Minibinder design against a Verrucomicrobiaceae DUF4252 domain-containing protein

The target is a DUF4252 domain-containing protein from Verrucomicrobiaceae.

Target sequence: MNARFFFNTAMAAAILACAPAIKAQTTLKADHPTAAVVNKYLVAIVEQDWTTAAGMIFPVSLESRQQKMSQALKSSPTMTEEAARLKLLGLKEISELEKLTPQEAYVADRKAVYSRMPIAPDVIKKKKESLKINILGLIPENDGKIVHAIVRTNQETNDTGISELLLISMIQDKTNTAKWFINPDMQQPIATPIGGAAPAPAPAAP

Starting binder sequence: DFRFLIDALKNPNSGGRTVFMTEEAEEKYEKAIEKLEKAKSDDELEEALLEMIPTNDAARMIIFSYFRF

Backbone model:
Amino acid sequence: MNARFFFNTAMAAAILACAPAIKAQTTLKADHPTAAVVNKYLVAIVEQDWTTAAGMIFPVSLESRQQKMSQALKSSPTMTEEAARLKLLGLKEISELEKLTPQEAYVADRKAVYSRMPIAPDVIKKKKESLKINILGLIPENDGKIVHAIVRTNQETNDTGISELLLISMIQDKTNTAKWFINPDMQQPIATPIGGAAPAPAPAAP
Amino acid sequence: DFRFLIDALKNPNSGGRTVFMTEEAEEKYEKAIEKLEKAKSDDELEEALLEMIPTNDAARMIIFSYFRF
Repeated sequence: MNARFFFNTAMAAAILACAPAIKAQTTLKADHPTAAVVNKYLVAIVEQDWTTAAGMIFPVSLESRQQKMSQALKSSPTMTEEAARLKLLGLKEISELEKLTPQEAYVADRKAVYSRMPIAPDVIKKKKESLKINILGLIPENDGKIVHAIVRTNQETNDTGISELLLISMIQDKTNTAKWFINPDMQQPIATPIGGAAPAPAPAAP
Repeated sequence: DFRFLIDALKNPNSGGRTVFMTEEAEEKYEKAIEKLEKAKSDDELEEALLEMIPTNDAARMIIFSYFRF
């Protein structure tokens, strides 16, 4: 009796059958474990809790990062510059860096970087109190062993506000499937200078 | 190497980042950018950058966005 409805349905089906297939990944639910992981990581960064952050980063990435730190020190132009870089890390010689765990090397580096940019305690407090983390999506890849978080963050001080759209990638531990790591290797290195020719994405920690 | 940091400071609203400043903060920030642009040597540029960072909340927040990992 309603041929108009059948015609519209058949026309829509025919059009869809002729179109190339377009596939999009289904987003994960908001209670997926990676939501808590990305939230905890971003809070640790804002609080400058480098020990917590280091424990959340993929161990292979931290190992690679430590090796790049050692190579950068060995490539210092002068012994004076090498010594200055070591001093910022709280070290006397390159061999001390190589004896650190990958997590300890990360912590030493983060402390060195942020010590060059001291922040008033009240500014840190304002940023922490204003921090808003809105997870817009959790996108699975590799049979759900990889998750990409699309995150909107907001932070404020007395006179400045910042809004950022972030991609935070995570990888599931091979043996403990409840454990997830932040994996910076799955995105552009943040501290890489203007990327030259499209190199393989190796994590180059500053 | 401070070159990418200086480029980031000259372009606060880029890379998925939006920065909001009060009028007073914006005037202070613009004066700091002018000092960076007037620098004629690497030493002058580094001096201007090291002055800007502790005195401008926006400068620190922009720079820290690049050191999150």

All structures and binding effects described here are computed, not measured.

1. Val19Pro + Tyr66Ala gives much weaker predicted binding than the starting design, which remains the parent. Binder Val19 packs against target Ile162 from a strand whose neighbouring residues, Thr18 and Phe20, form backbone hydrogen bonds with target Ser163 and Gly161. Tyr66, in helix 4, has no consistent target contact. The candidate cannot be placed reliably on the target. Proline may distort the strand pairing, but losing the tyrosine could also harm the fold, and the two effects cannot be separated.

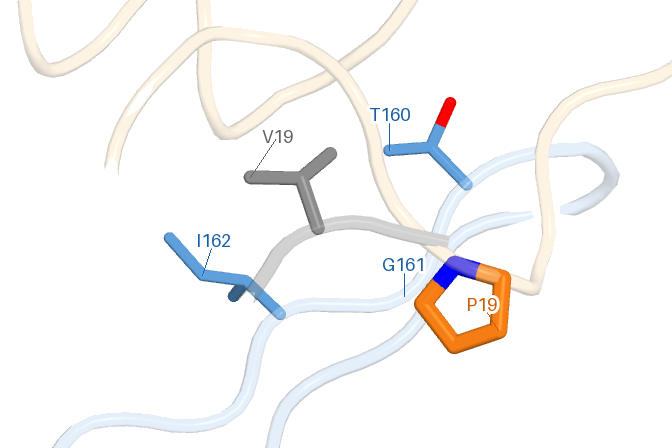
Val19Pro laid onto the parent's pose near target Thr160, Gly161 and Ile162, with the old side chain in gray, the new one in orange and target residues in blue. Here and below, any dashes link polar atoms that lie close in one sampled model; the text counts only contacts that most of the models share.

2. Phe64Tyr is predicted to be neutral and is not kept. Either ring at this helix 4 position lies against target Tyr114, Met117 and Ile119. The added hydroxyl forms a hydrogen bond with the Met117 backbone, while binder Arg60 loses its packing on Ile119. The shared aromatic ring seems to be what suits this largely hydrophobic patch.

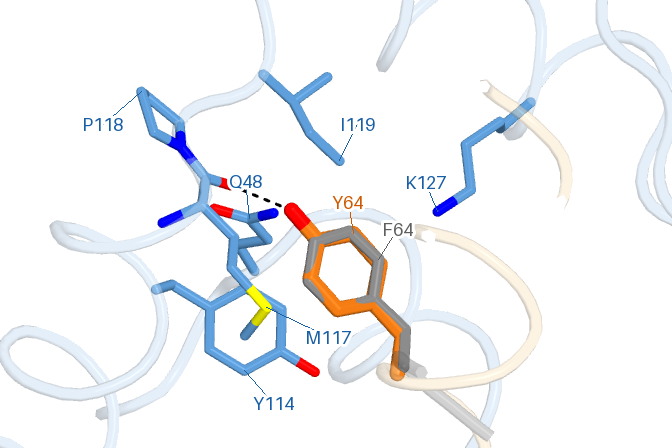
Phe64Tyr with nearby target residues including Tyr114, Met117 and Ile119.

3. Ser65Ile + Tyr66Ile is predicted to be strongly deleterious and is dropped. In helix 4, binder Ser65 only grazes target Glu164, and neither Tyr66 nor the new isoleucines make a lasting target contact. The binder nevertheless shifts: its Val19 moves from target Ile162 to Thr160, its Asp57 lets go of target Thr157, and its Arg60 gains contacts with target Tyr114 and Met117. Adjacent beta-branched residues may disturb the helix or its packing, though neither substitution can be blamed individually.

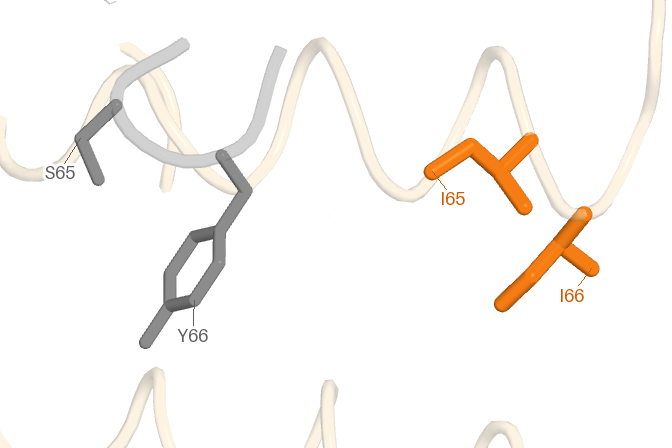
Ser65Ile + Tyr66Ile, with the old binder laid onto the new pose and no target residue close enough to draw.

4. With Phe69Arg, predicted binding is about the same, and the parent stands. The binder's C-terminal phenylalanine packs against target Tyr41, Ile168, Ile182, Pro184 and Gln187, whereas arginine only brushes target Arg65, Tyr106, Arg110 and Gln187. Binder Phe67 gains a backbone hydrogen bond to target Tyr114, and binder Arg68 loses one to target Tyr41. The terminal ring apparently contributes less than its contacts suggest.

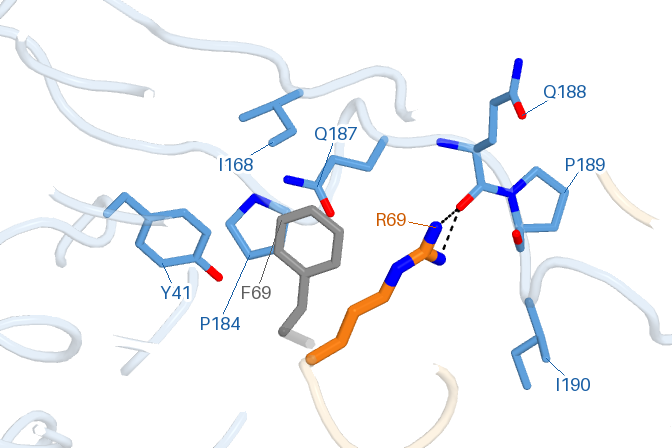
Phe69Arg with nearby target residues including Tyr41, Ile168, Pro184 and Gln187.

5. Ile53His makes predicted binding weaker and is not adopted. Binder Ile53, in helix 3, rests against target Met117. Histidine keeps that contact and adds a hydrogen bond to the Met117 backbone, with a mix of gains and losses elsewhere. A flat, polar ring may fit beside methionine less well than a branched hydrophobic side chain, even with the extra bond.

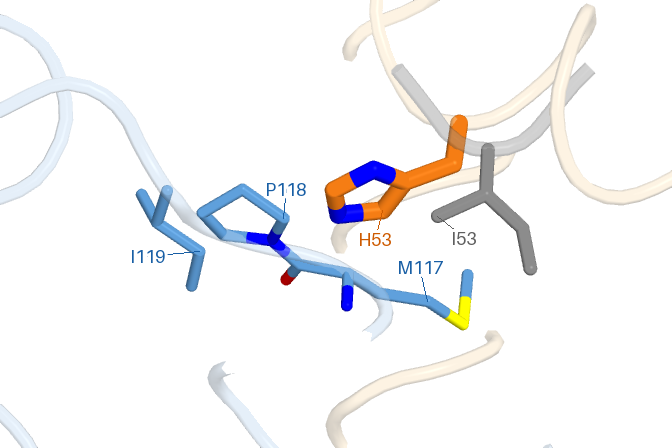
Ile53His beside target Met117, Pro118 and Ile119.

6. Predicted binding is much weaker with Ile53Ala, which is discarded. Alanine removes most of the side chain that meets target Met117, and no dependable binding arrangement emerges. Together with the histidine result, this suggests that the position needs both bulk and hydrophobicity, whether for the target contact or for the binder's own packing.

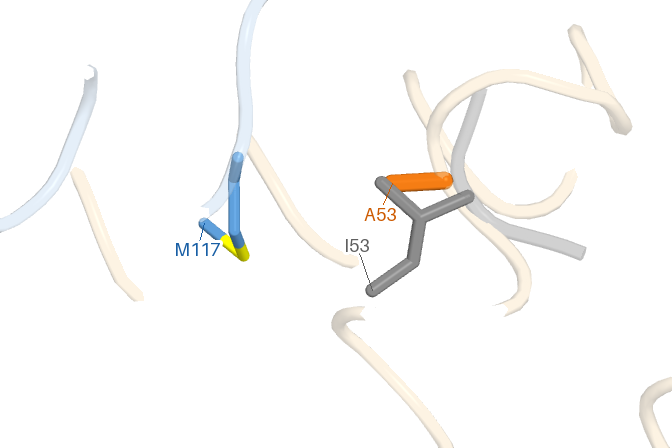
Ile53Ala beside target Met117.

7. Asp1Trp is predicted to be deleterious, so the parent is unchanged. Neither residue engages the target consistently from the binder's N-terminal loop, and the contacts do not explain the result.

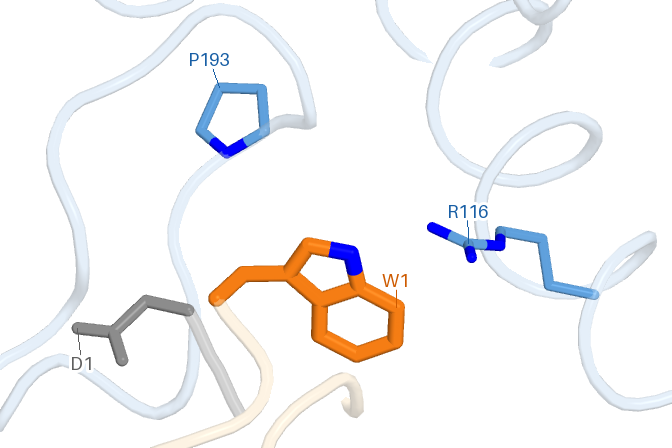
Asp1Trp with target Arg116 and Pro193.

8. Phe69Trp leaves predicted binding essentially unchanged and is not retained. The larger ring does not reproduce phenylalanine's packing around target Tyr41 and Ile168, and the residue instead makes a backbone hydrogen bond to target Arg110. As with arginine, binder Phe67 gains a backbone bond to target Tyr114 and binder Arg68 loses its bond to target Tyr41. The end of the chain seems able to rearrange at little cost.

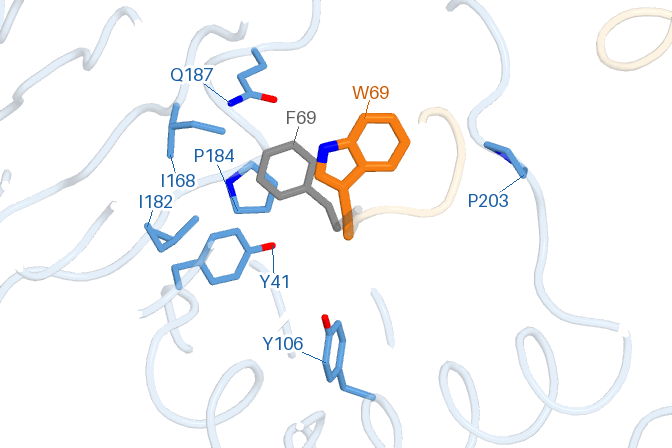
Phe69Trp with nearby target residues including Tyr41, Ile168, Ile182 and Pro184.

9. For Ala25Pro, predicted binding is far weaker, and the substitution is dropped. Binder Ala25 sits in helix 2 against Asp159 in a target loop. With proline there, the modelled complex becomes uncertain. Proline lacks an amide hydrogen and restricts the backbone, so it plausibly disrupts the helix where it meets this loop.

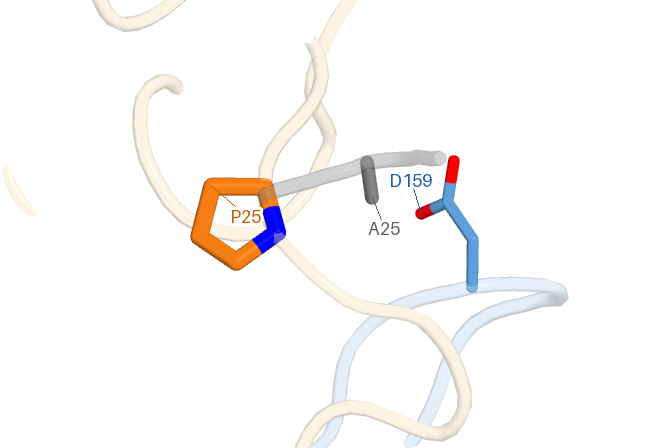
Ala25Pro laid onto the parent's pose beside target Asp159.

10. Thr22Val + Ala58Met is predicted to be highly deleterious and is not carried forward. Binder Thr22, in the loop before helix 2, packs on target Asp159 and shares a backbone hydrogen bond with it. Binder Ala58, in helix 4, lies just within reach of target Thr160. The candidate finds no well-defined position on the target. Valine removes a hydroxyl that could stabilise the start of helix 2, and methionine may crowd a tight space, so either or both could be responsible.

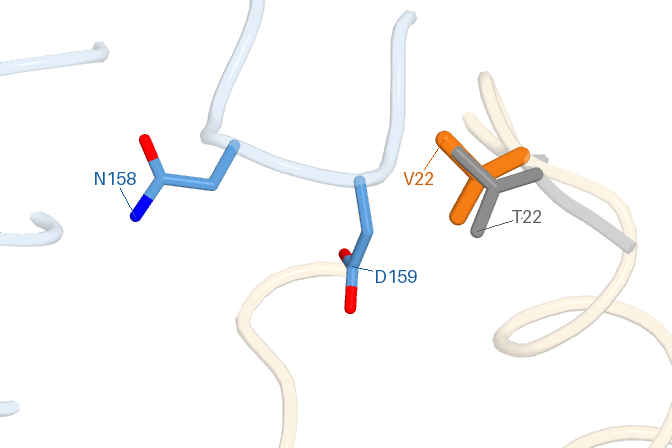
Thr22Val laid onto the parent's pose beside target Asn158 and Asp159.

11. Phe69Ala is predicted to be neutral, and the parent stays. Alanine keeps none of the ring's contacts, and binder Arg68 again loses its backbone hydrogen bond to target Tyr41. This is direct support for the inference that the terminal side chain is dispensable.

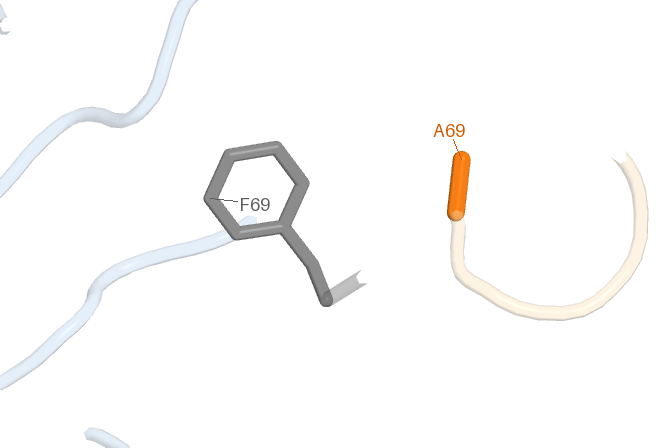
Phe69Ala, with the old binder laid onto the new pose and no target residue close enough to draw.

12. Phe69Tyr has no appreciable effect on predicted binding and is not kept. Tyrosine preserves the packing against target Tyr41, Ile168, Ile182 and Pro184 and adds a backbone hydrogen bond to target Arg110. Keeping this packing fares about the same as giving it up, as expected of a tolerant chain end.

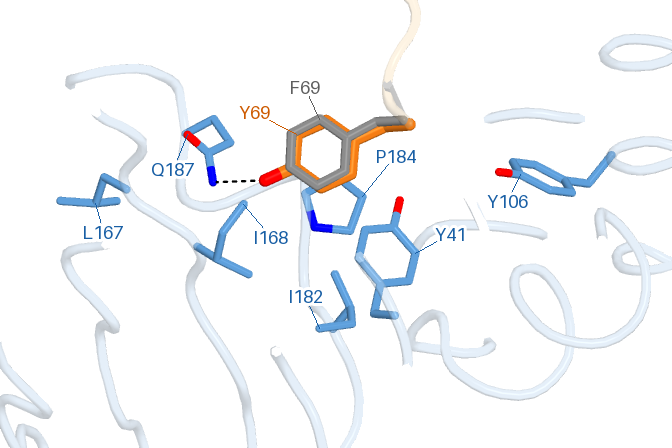
Phe69Tyr with nearby target residues including Tyr41, Ile168, Ile182 and Pro184.

13. With Ala25Lys, predicted binding is stronger, and this candidate becomes the parent. Where alanine simply rests on target Asp159, lysine forms hydrogen bonds with the backbone of target Asn158 and with Thr160. Binder Thr22 loses its contacts with Asp159, and binder Asp57 gives up a hydrogen bond to target Thr157 while gaining packing on Thr160. Binder Met61 picks up target Glu156 and Thr157. Unlike proline, lysine is comfortable in a helix, and its long, positively charged side chain probably suits this polar, acidic stretch of the target.

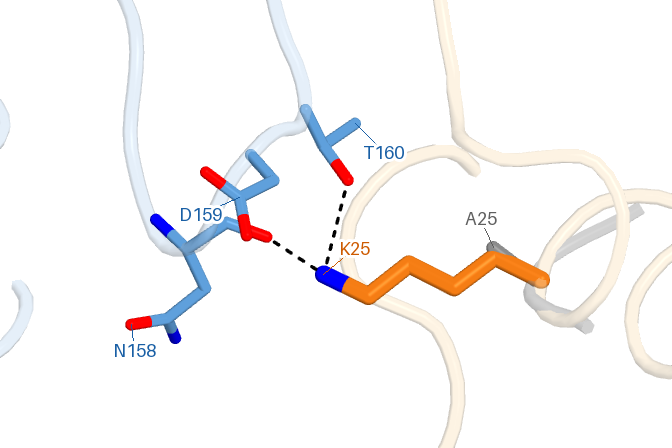
Ala25Lys near target Asn158, Asp159 and Thr160, with the old binder laid onto the new pose.

14. Pro54Arg gives much weaker predicted binding than the Lys25 parent and is discarded. Neither residue at this helix 3 position holds a target contact. Elsewhere, binder Phe64 loses a backbone hydrogen bond to target Tyr114, while binder Asp57 gains a hydrogen bond to target Asn158 and binder Ile63 packs on target Met117. These changes do not readily account for so large an effect. Proline may help set the backbone shape leading into helix 4.

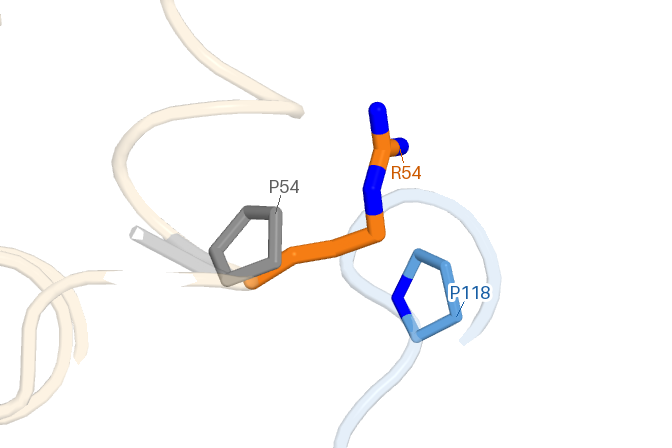
Pro54Arg beside target Pro118.

15. Glu47Asp + Arg68Ala is predicted to be beneficial, and both substitutions join Lys25 in the new parent. Position 47, in helix 3, has no persistent target contact before or after. Binder Arg68, in helix 4, packs against target Ile45 and Leu166 and forms a salt bridge with target Glu164. Alanine gives these up but keeps the backbone hydrogen bond to target Tyr114, and binder Phe69 now reaches Leu166. Removing a bulky charged group may let the chain end settle against this hydrophobic surface, but neither substitution is tested alone, so the gain belongs to the pair.

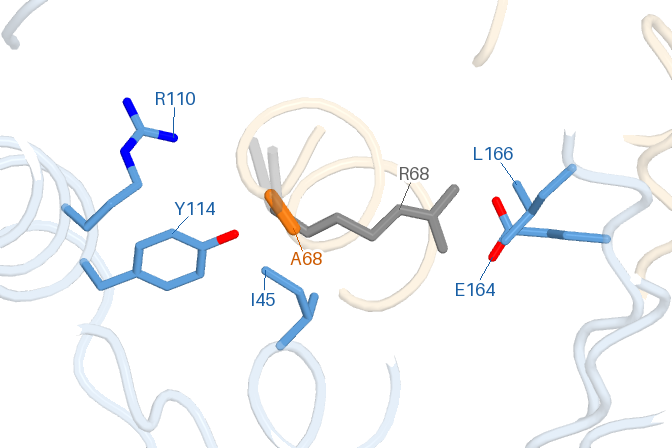
Arg68Ala among target Ile45, Arg110, Tyr114, Glu164 and Leu166.

16. Lys10Glu sharply weakens predicted binding and is not adopted. Binder Lys10, in helix 1, has no regular contact with the target, yet reversing its charge leaves no trustworthy model of the complex. The contacts offer no explanation, and an effect on the binder's fold or overall charge is only a possibility.

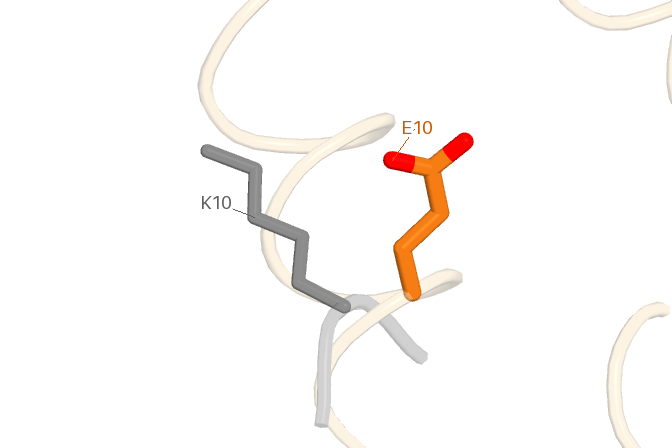
Lys10Glu, with no target residue close enough to draw.

17. Leu50Phe + Pro54Arg is predicted to be strongly deleterious, and the parent is retained. At position 50 in helix 3, both leucine and phenylalanine pack against target Arg116, while position 54 again makes no stable target contact. Binder Phe64 loses target Met117 and gains Ile45 and Val46, binder Arg60 loses target Ile119, and binder Asp57 gains a hydrogen bond to target Asn158. Pro54Arg alone is similarly unfavourable in candidate 14, so it may be sufficient here, and the effect of Leu50Phe remains unresolved.

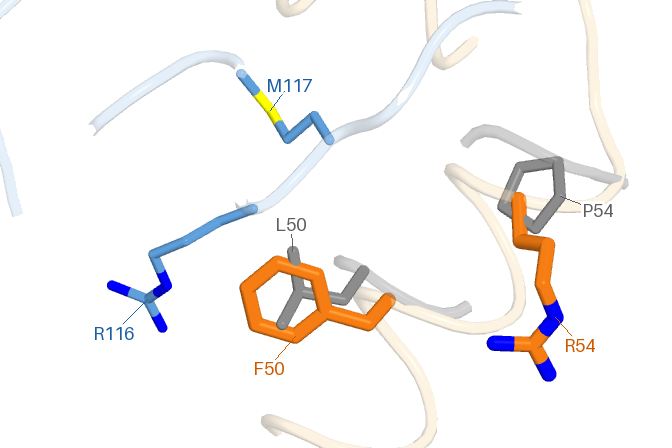
Leu50Phe + Pro54Arg with target Arg116 and Met117.

The best design overall is candidate 15, which carries Ala25Lys + Glu47Asp + Arg68Ala. Its predicted binding is much stronger than that of the starting design, and its interface is modelled with confidence.

Final binder sequence: DFRFLIDALKNPNSGGRTVFMTEEKEEKYEKAIEKLEKAKSDDELEDALLEMIPTNDAARMIIFSYFAF

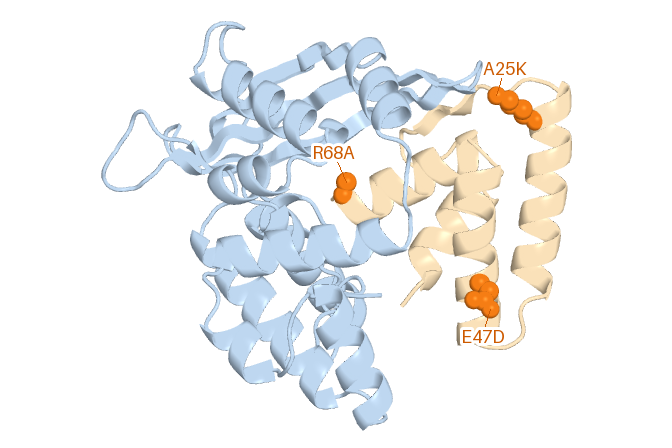
The whole final complex, with the target in pale blue, the binder in pale orange and the side chains that differ from the start as orange spheres.

The predictions favor a binder that pairs with the target's strand while covering the nearby hydrophobic surface. Binder Gly16, Thr18 and Phe20 make backbone hydrogen bonds with target Leu165, Ser163 and Gly161, and binder Arg17 and Met61 pack on target Ile162. Around target Tyr114, Met117 and Ile119, the favored side chains are a bulky aliphatic one at binder position 53 and an aromatic one, phenylalanine or tyrosine, at 64. Binder Arg60 and Phe67 add packing there, and binder Glu46 and Leu50 meet target Arg116, although their individual contributions are not established.

Beside target Asn158 to Thr160, the predictions favor lysine at binder position 25, a long hydrogen-bond donor that fits in a helix. Alanine at 68, together with Asp47, is preferred despite the lost salt bridge, and position 69 tolerates small, charged and aromatic side chains alike.

The predictions argue against proline at 25, alanine or histidine at 53, and the pairs Val19Pro + Tyr66Ala, Ser65Ile + Tyr66Ile and Thr22Val + Ala58Met. They also favor keeping binder Asp1, Lys10 and Pro54, since the substitutions tried there weaken predicted binding even though these residues have no consistent contact with the target.